Engineer: The target is RNA 2',3'-cyclic phosphodiesterase from Desulfurobacteriaceae: MRKRLFVGSFVQIPQEEVKKVRSTIESLKVEGKWVELHNLHFTYRFIGEVEEEKVPQIVQMLRGRLKGVESFPVKFTGLGTFTSNGLPRVLWIGVESQGVYTVKERVDQALMPFGLPPEREFKPHVTLLRIKKLRRRGKLDELVMKMKNHVFLERTEVSVALIESKLTPQGPIYSVVEEFKLG

The starting design is a 92-residue minibinder: QFLLDEEDVDAEDFALLFLFRFFEAQEHDGLFDDAVDALARIAARKGPEAARAVVRRLEEEYGYEDDEGRLVNAEADYFLRHLRRHGLDVPR

Co-folded model of the target and the binder:
Amino acid sequence: MRKRLFVGSFVQIPQEEVKKVRSTIESLKVEGKWVELHNLHFTYRFIGEVEEEKVPQIVQMLRGRLKGVESFPVKFTGLGTFTSNGLPRVLWIGVESQGVYTVKERVDQALMPFGLPPEREFKPHVTLLRIKKLRRRGKLDELVMKMKNHVFLERTEVSVALIESKLTPQGPIYSVVEEFKLG
Amino acid sequence: QFLLDEEDVDAEDFALLFLFRFFEAQEHDGLFDDAVDALARIAARKGPEAARAVVRRLEEEYGYEDDEGRLVNAEADYFLRHLRRHGLDVPR
């Protein structure tokens, strides 16, 4: 049996902040699939599907590499997009923090023995919307610029999670496999 | 990497799972093309009925307005290009 895994952190963006962004985006005729509030998160590393028997070793390596990493502040701030084939496809909230890069480095180191080389780029973000239809791109760009300094949430990161993702016809189901506390 | 072992699902359920994986791949900046190619290979092995179900959903759910006000579906075209690489040519 295989598990689809990633290393990340769930983020409780205030409901009012999400509703306001969603109302504005929908008034611009941007359509797509909104991430459910309880599923909001950012990812340090996507692992993919692994044999269930390997999960204890992944947990052990992550625990070892994350040992001694201190808690750190994070701002969830600004809107941005990812573009693919010339089209904006993902609308996200930015993650501003120095500490996330320390965690990213340690996570990548922990996963090398499992055939996962360190990633060359790390753009931490909280996905809000996977864009399907877009008619007024200029208005979307204006909103993104208007909100580039807006702070949605500030907190101290006190843990890192290994998360299983199960894809179903009704959407993803996320469950925590292991949580690694920070100092 | 992932998803070589999708089971006996009908064409409609395949298309739904395909779209979830397609959307997920959009967050892997730099790996999107490889992920779409892998998904297209699976679709080609499932056959024309499954591939047409995917195209239908991409055409129904996606759209971008070009500079001349015409609605275009770059996602369906993109998938079809990858599908042809794997030996299956289905009409738009």
């Amino acid at each position: 049996m295989r598990k689809r895994l990633f290393v990340g952190s769930f983020v409780q963006i205030p409901q009012e902040e999400v509703k306001k962004v969603r109302s504005t985006i929908e008034s611009l005729k941007v359509e797509g699939k909104w991430v459910e509030l309880h599923n909001l998160h950012f990812t340090y590393r996507f692992i993919g599907e692994v044999e269930e028997e390997k999960v204890p070793q992944i947990v052990q390596m992550l625990r070892g590499r994350l040992k001694g990493v201190e808690s750190f502040p994070v701002k969830f701030t600004g809107l941005g997009t990812f573009t693919s084939n010339g089209l904006p496809r993902v609308l996200w909230i930015g993650v501003e923090s120095q500490g996330v890069y320390t965690v990213k480095e340690r996570v990548d180191q922990a996963l090398m023995p499992f055939g996962l080389p360190p990633e060359r780029e790390f753009k931490p973000h909280v996905t809000l919307l996977r864009i399907k239809k877009l008619r007024r791109r200029g208005k979307l760009d204006e909103l993104v610029m208007k909100m580039k300094n807006h702070v949605f949430l500030e907190r101290t990161e006190v843990s890192v999670a290994l998360i299983e993702s199960k894809l179903t016809p009704q959407g993803p189901i996320y469950s925590v496999v292991e949580e690694f506390k920070l100092g | 990497q992932f998803l070589l072992d999708e089971e006996d699902v009908d064409a409609e359920d395949f298309a739904l799972l395909f779209l979830f994986r397609f959307f997920e791949a959009q967050e892997h900046d730099g790996l999107f093309d490889d992920a779409v190619d892998a998904l297209a290979r699976i679709a080609a092995r499932k056959g024309p009925e499954a591939a047409r179900a995917v195209v239908r959903r991409l055409e129904e759910e996606y759209g971008y307005e070009d500079d001349e006000g015409r609605l275009v579906n770059a996602e369906a075209d993109y998938f079809l290009r990858h599908l042809r690489r794997h030996g299956l040519d289905v009409p738009r």

Where does it sit?

Analyst: On a surface made mostly of strands, where the target's basic R4, R89, R130 and K132 lie among nonpolar residues such as F82, L87 and L167. The structures and outcomes are all computed rather than measured, with each change in binding reflecting how a model rates that variant's interface.

Engineer: What does L17E/E24L/F32N do?

Analyst: Predicted binding is weaker, so the start remains the running best. There, binder E24 forms a salt bridge with target R4, F32 rests against target S84, and L17 grazes target L167, T168 and P169. The variant has no reliable pose. Losing the charge pair or the aromatic packing could matter, but no swap can be blamed alone.

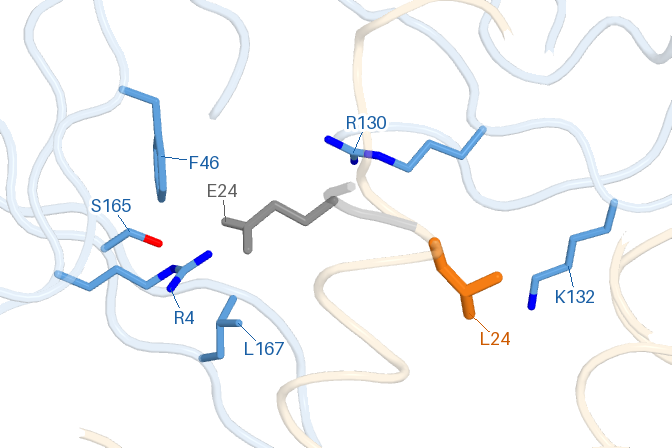
E24L overlaid on the earlier pose, with the old side chain gray, the new one orange and target residues including R4, F46 and R130 blue. Only one of the repeated predictions is pictured each time, with dashes for its possible hydrogen bonds; a bond that most other predictions lack is treated as absent in the text.

Engineer: And Y62W, in a binder loop?

Analyst: It is expected to hurt, and Y62 stays. The tyrosine lies against target K132, whereas the tryptophan variant cannot be placed with confidence. The larger ring may fit poorly, though there are no new contacts to confirm that.

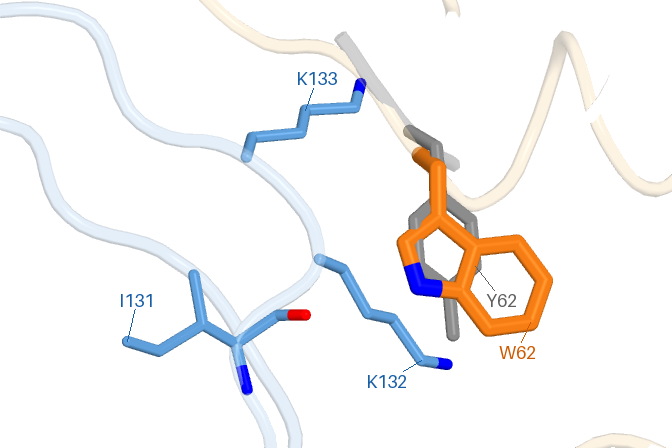
Y62W beside target I131, K132 and K133.

Engineer: What about L16F, in helix 1?

Analyst: The swap is predicted to be neutral and is not kept. Leucine only brushes target P169, while phenylalanine packs against it. Aromatic rings often sit well on proline, but this contact seems to add little.

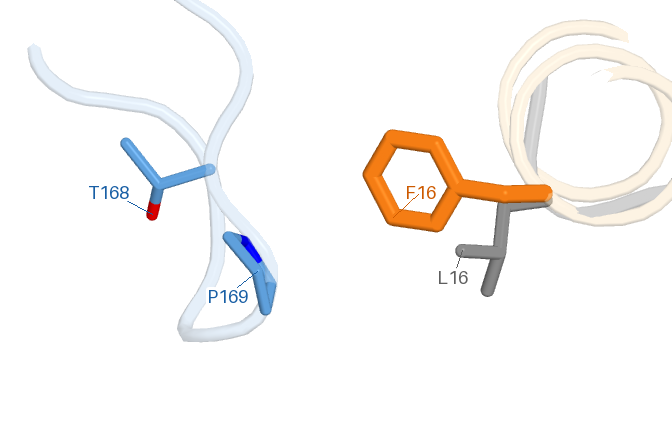
L16F near target T168 and P169, with the old binder overlaid on the new pose.

Engineer: How does Y64D, in strand 1, fare?

Analyst: Predicted binding is stronger, making this the running best. Tyrosine lies against target L87 and L134. Aspartate instead forms a salt bridge with target R89 and a hydrogen bond to the L134 backbone. Binder Y62 also settles against R89, although binder G63 and E65 lose their backbone bonds to L134. Pairing an acid with the arginine plausibly outweighs those losses.

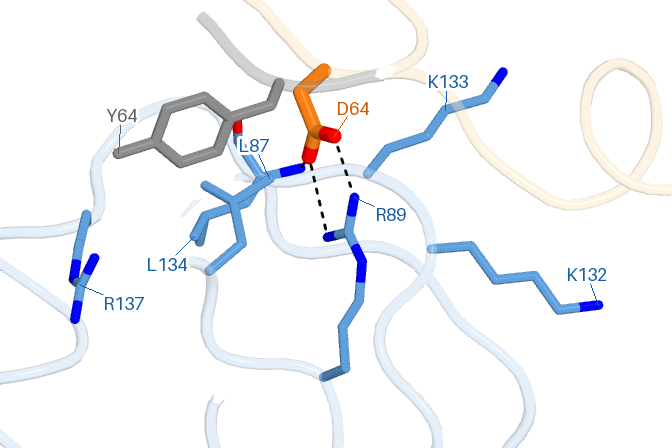
Y64D among target residues including L87, R89 and L134.

Engineer: What happens with D29P, in helix 2?

Analyst: It is predicted to be beneficial and is carried forward. Both side chains touch target F82, and proline gives up aspartate's salt bridge with target K123. Elsewhere, the backbone of binder A74 gains a hydrogen bond to target N85, and binder F23 stops packing against target R130. These contacts don't clearly explain the gain; proline's rigid ring may favor a useful local shape.

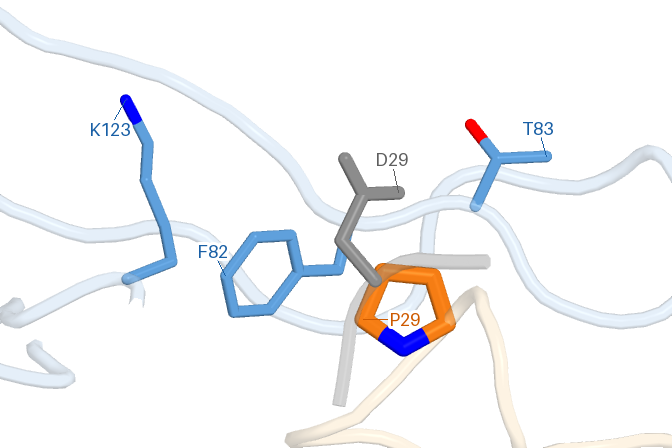
D29P beside target F82, T83 and K123.

Engineer: And Q26Y, in helix 1?

Analyst: By the model, this variant is less likely to bind, so Q26 stays. Glutamine rests on target R89, and tyrosine reaches target S84 as well. Packing appears elsewhere, against target L167, P172 and R130, but binder A74 loses its bond to target N85. The ring may shift the binder unfavorably despite the added contact.

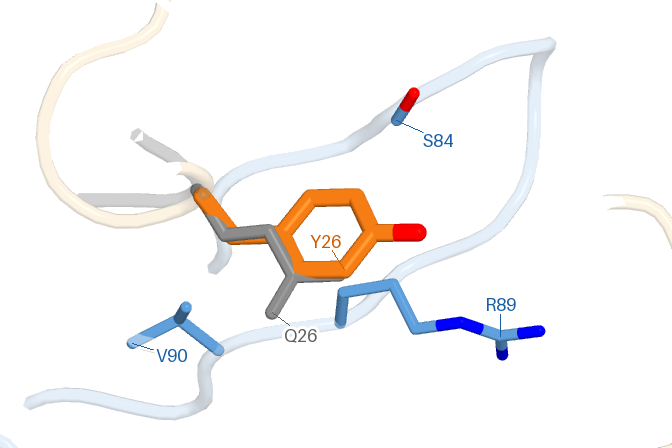
Q26Y with target S84, R89 and V90.

Engineer: What comes of L3R/F20Q/P29Y?

Analyst: The combination is predicted to be deleterious and is dropped. Binder L3, in a loop, packs against target R2 and E49, while arginine scarcely reaches E49. Binder F20, in helix 1, sits on target L167, which glutamine only skims. Tyrosine at 29 keeps target F82 and adds E121 and K123, but binder E27 loses its hydrogen bond to target H125. Lost nonpolar packing is a plausible cause, though the swaps aren't separated.

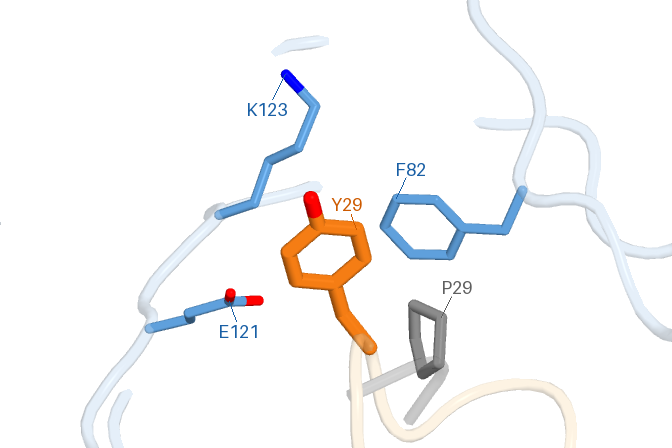
P29Y near target F82, E121 and K123, with the old binder overlaid on the new pose.

Engineer: What about L3F/F20I/F23D?

Analyst: Predicted binding is much stronger, and all three swaps enter the running best. Binder F3 keeps the packing against target R2 and E49, and I20 keeps that against target L167. In helix 1, D23 retains phenylalanine's backbone hydrogen bond to target R130, packs against that residue and adds a salt bridge with target K132. Binder Y62 gains a hydrogen bond to K132, D64 meets target L87, and E65 regains its backbone bond to target L134. An acid should suit this basic patch, but the credit belongs to the set.

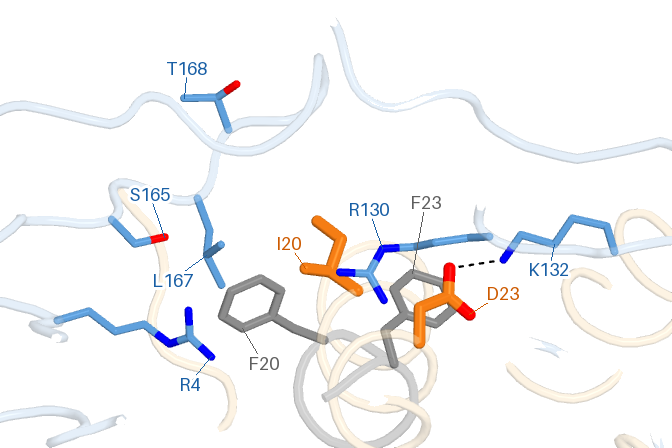
F20I and F23D among target residues including R130, K132 and L167.

Engineer: What does G63S do in strand 1?

Analyst: Predicted binding is about the same, so glycine stays. Serine preserves the backbone pairing with target K132, extends it to L134, touches K133 and hydrogen-bonds to R135. Binder D5 also comes near the like-charged target E49, which might offset those gains.

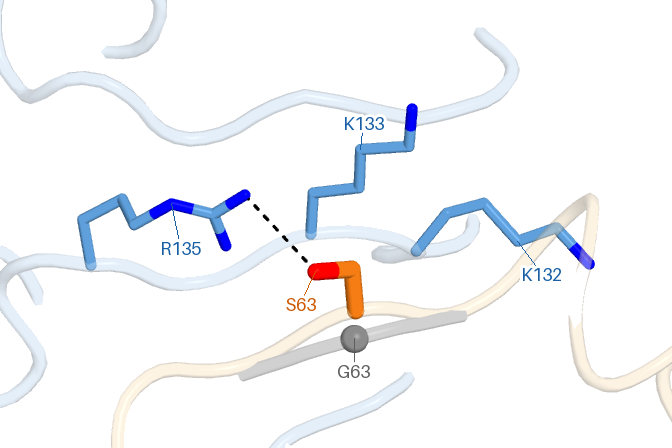
G63S beside target K132, K133 and R135.

Engineer: And E27K, in helix 1?

Analyst: It is expected to hurt badly and is rejected. Glutamate hydrogen-bonds to target H125 and T127 and forms a salt bridge with target R130. Lysine holds no stable contact, and the binder adopts a different pose. Reversing the charge probably removes an anchor and introduces repulsion from R130.

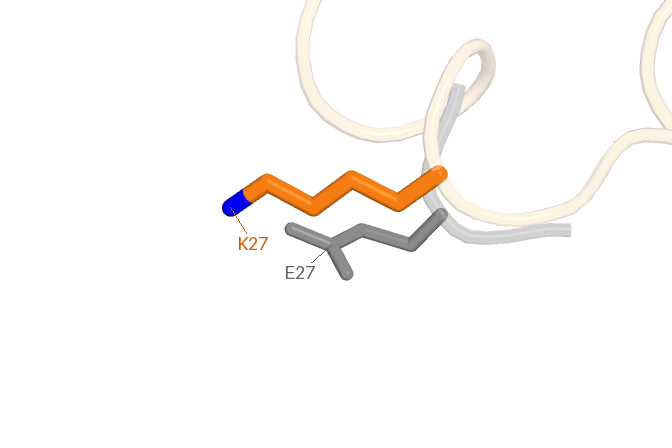
E27K with the old binder overlaid on the new pose and no target residue close enough to draw.

Engineer: What about Q1M, at the binder's N-terminus?

Analyst: It is predicted to be neutral, and Q1 remains. Glutamine just grazes target R2, and methionine finds no lasting partner, so this position seems to contribute little.

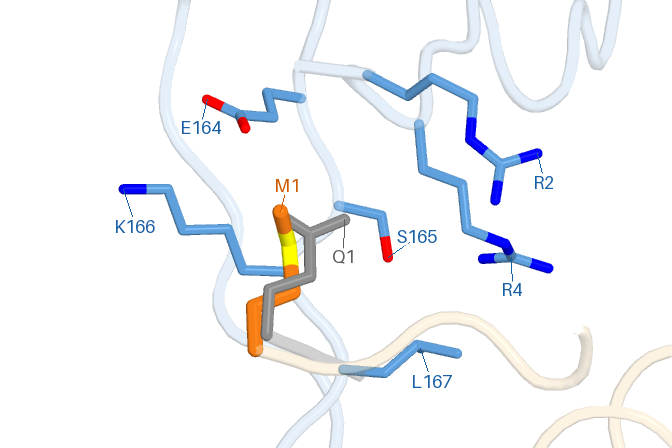
Q1M with target residues including R2, R4 and L167.

Engineer: How does E65P, in strand 1, fare?

Analyst: The model finds it about as likely to bind, and it isn't adopted. Glutamate pairs its backbone with target L134 and lies against target R135. Proline, lacking a backbone NH, only brushes them, and binder G63 loses its bond to target K132. Binder F2 may compensate by gaining a backbone bond to target L167 and packing against P169.

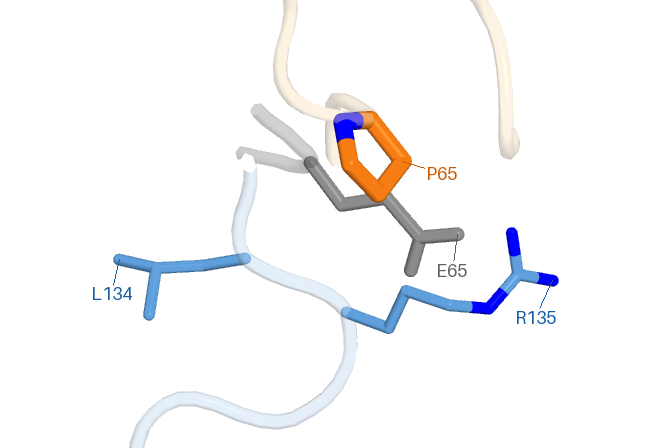
E65P beside target L134 and R135.

Engineer: And E24H, in helix 1?

Analyst: Predicted binding hardly changes, so E24 stays. The salt bridge with target R4 gives way to histidine packing against target F46. That suggests the bridge is replaceable when another contact takes over.

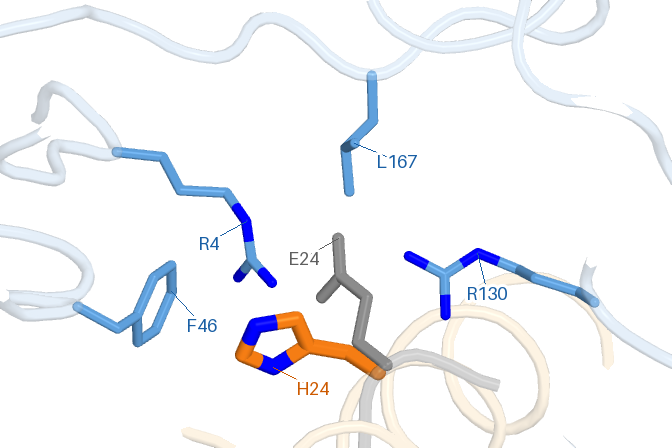
E24H with target R4, F46, R130 and L167.

Engineer: What happens with Q26Y/E27D/G63D?

Analyst: Predicted binding is weaker, leaving the running best unchanged. Binder Y26 again touches target S84 as well as R89. D27 keeps glutamate's hydrogen bonds and salt bridge, but the shorter side chain loses the packing against target T127 and R130. D63 adds a salt bridge with target R135 and backbone pairing with L134. Since Q26Y alone is predicted to hurt, the loss can't be pinned on the shorter acid.

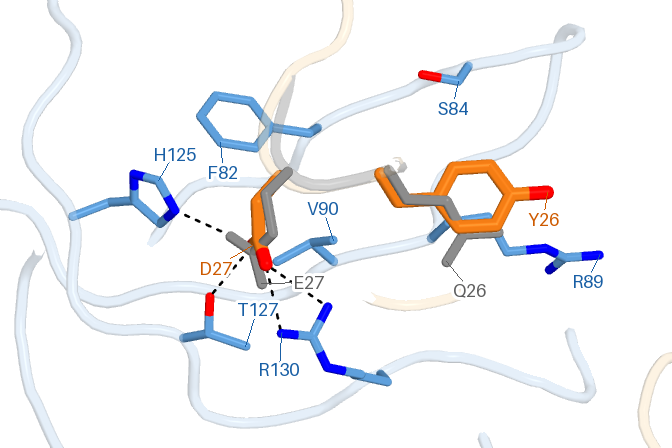
E27D and Q26Y among target residues including S84, R89, H125, T127 and R130.

Engineer: What about Q1Y/D23Q/E75W?

Analyst: This set is predicted to be strongly deleterious and is discarded. Binder Y1 merely skims target L167. Q23 still touches target R130 but loses the backbone bond to it and the salt bridge with K132. In helix 4, W75 trades glutamate's salt bridge with target R89 for packing against S84, N85 and R89. Binder Y62 also loses its R89 contact and its hydrogen bond to K132. Removing acids from so basic a surface is the likely cost, though each swap's share is unknown.

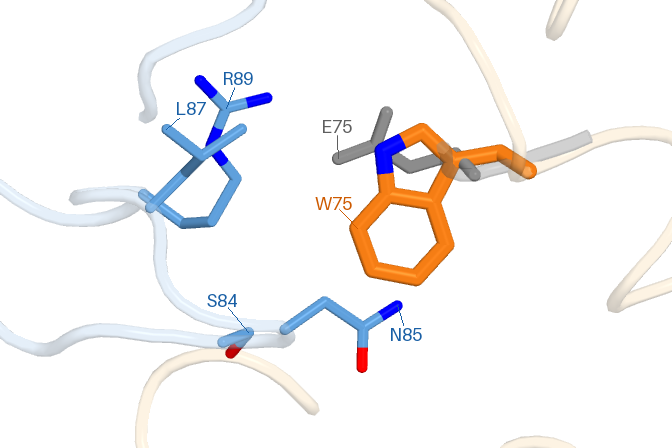
E75W beside target S84, N85, L87 and R89.

Engineer: And F3A/D23F/Y78L?

Analyst: It is expected to hurt, so none is kept. Binder A3 no longer reaches target R2 and E49. F23 retains the backbone bond to target R130 but lacks the K132 salt bridge, while L78, in helix 4, touches target N85 as tyrosine does. The contacts that binder Y62, D64 and E65 gain with L3F/F20I/F23D disappear. That fits a role for D23, although the missing bulk at position 3 could also matter.

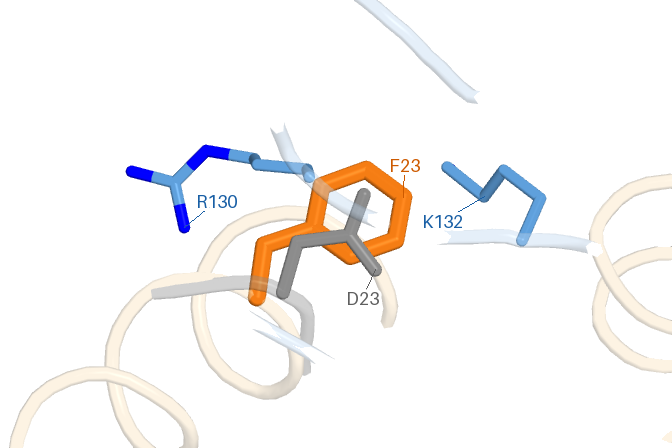
D23F beside target R130 and K132.

Engineer: Which design comes out best overall?

Analyst: The one carrying L3F/F20I/F23D/D29P/Y64D. Its modelled interface is confident, and its predicted binding is much stronger than the start's: QFFLDEEDVDAEDFALLFLIRFDEAQEHPGLFDDAVDALARIAARKGPEAARAVVRRLEEEYGDEDDEGRLVNAEADYFLRHLRRHGLDVPR

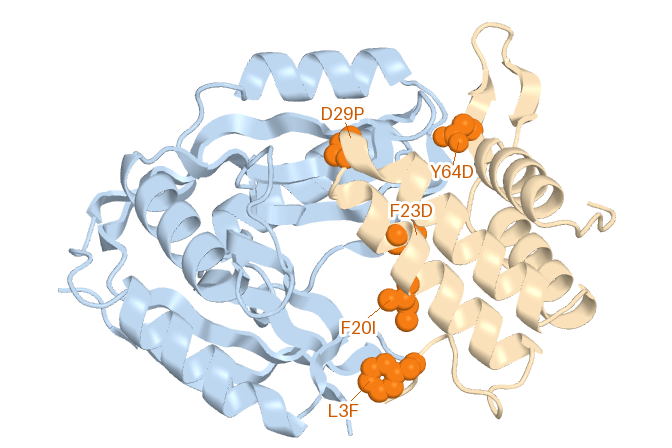
The whole final complex, with the target pale blue, the binder pale orange and side chains that differ from the start as orange spheres.

Engineer: So what does this target want from a binder?

Analyst: The predictions favor acids placed against its basic residues. Single swaps support binder E27, facing target H125, T127 and R130, and binder D64, facing target R89. Combined swaps suggest the same for D23 against target K132 and E75 against target R89.

Around those, they favor proline at binder 29 against target F82, tyrosine at 62 against target R89 and K132, and glutamine over tyrosine at 26. Nonpolar side chains at binder 3 and 20 also appear useful, though neither is tested alone. Binder strand 1 pairs with the backbone of target K132 and L134, while the single swaps at binder 1, 16, 24, 63 and 65 make little predicted difference.

The predictions argue against a positive charge at binder 27, tryptophan at 62, and removing the acids at 23 and 75 together. Extra packing from a larger ring is not, by itself, enough to strengthen predicted binding.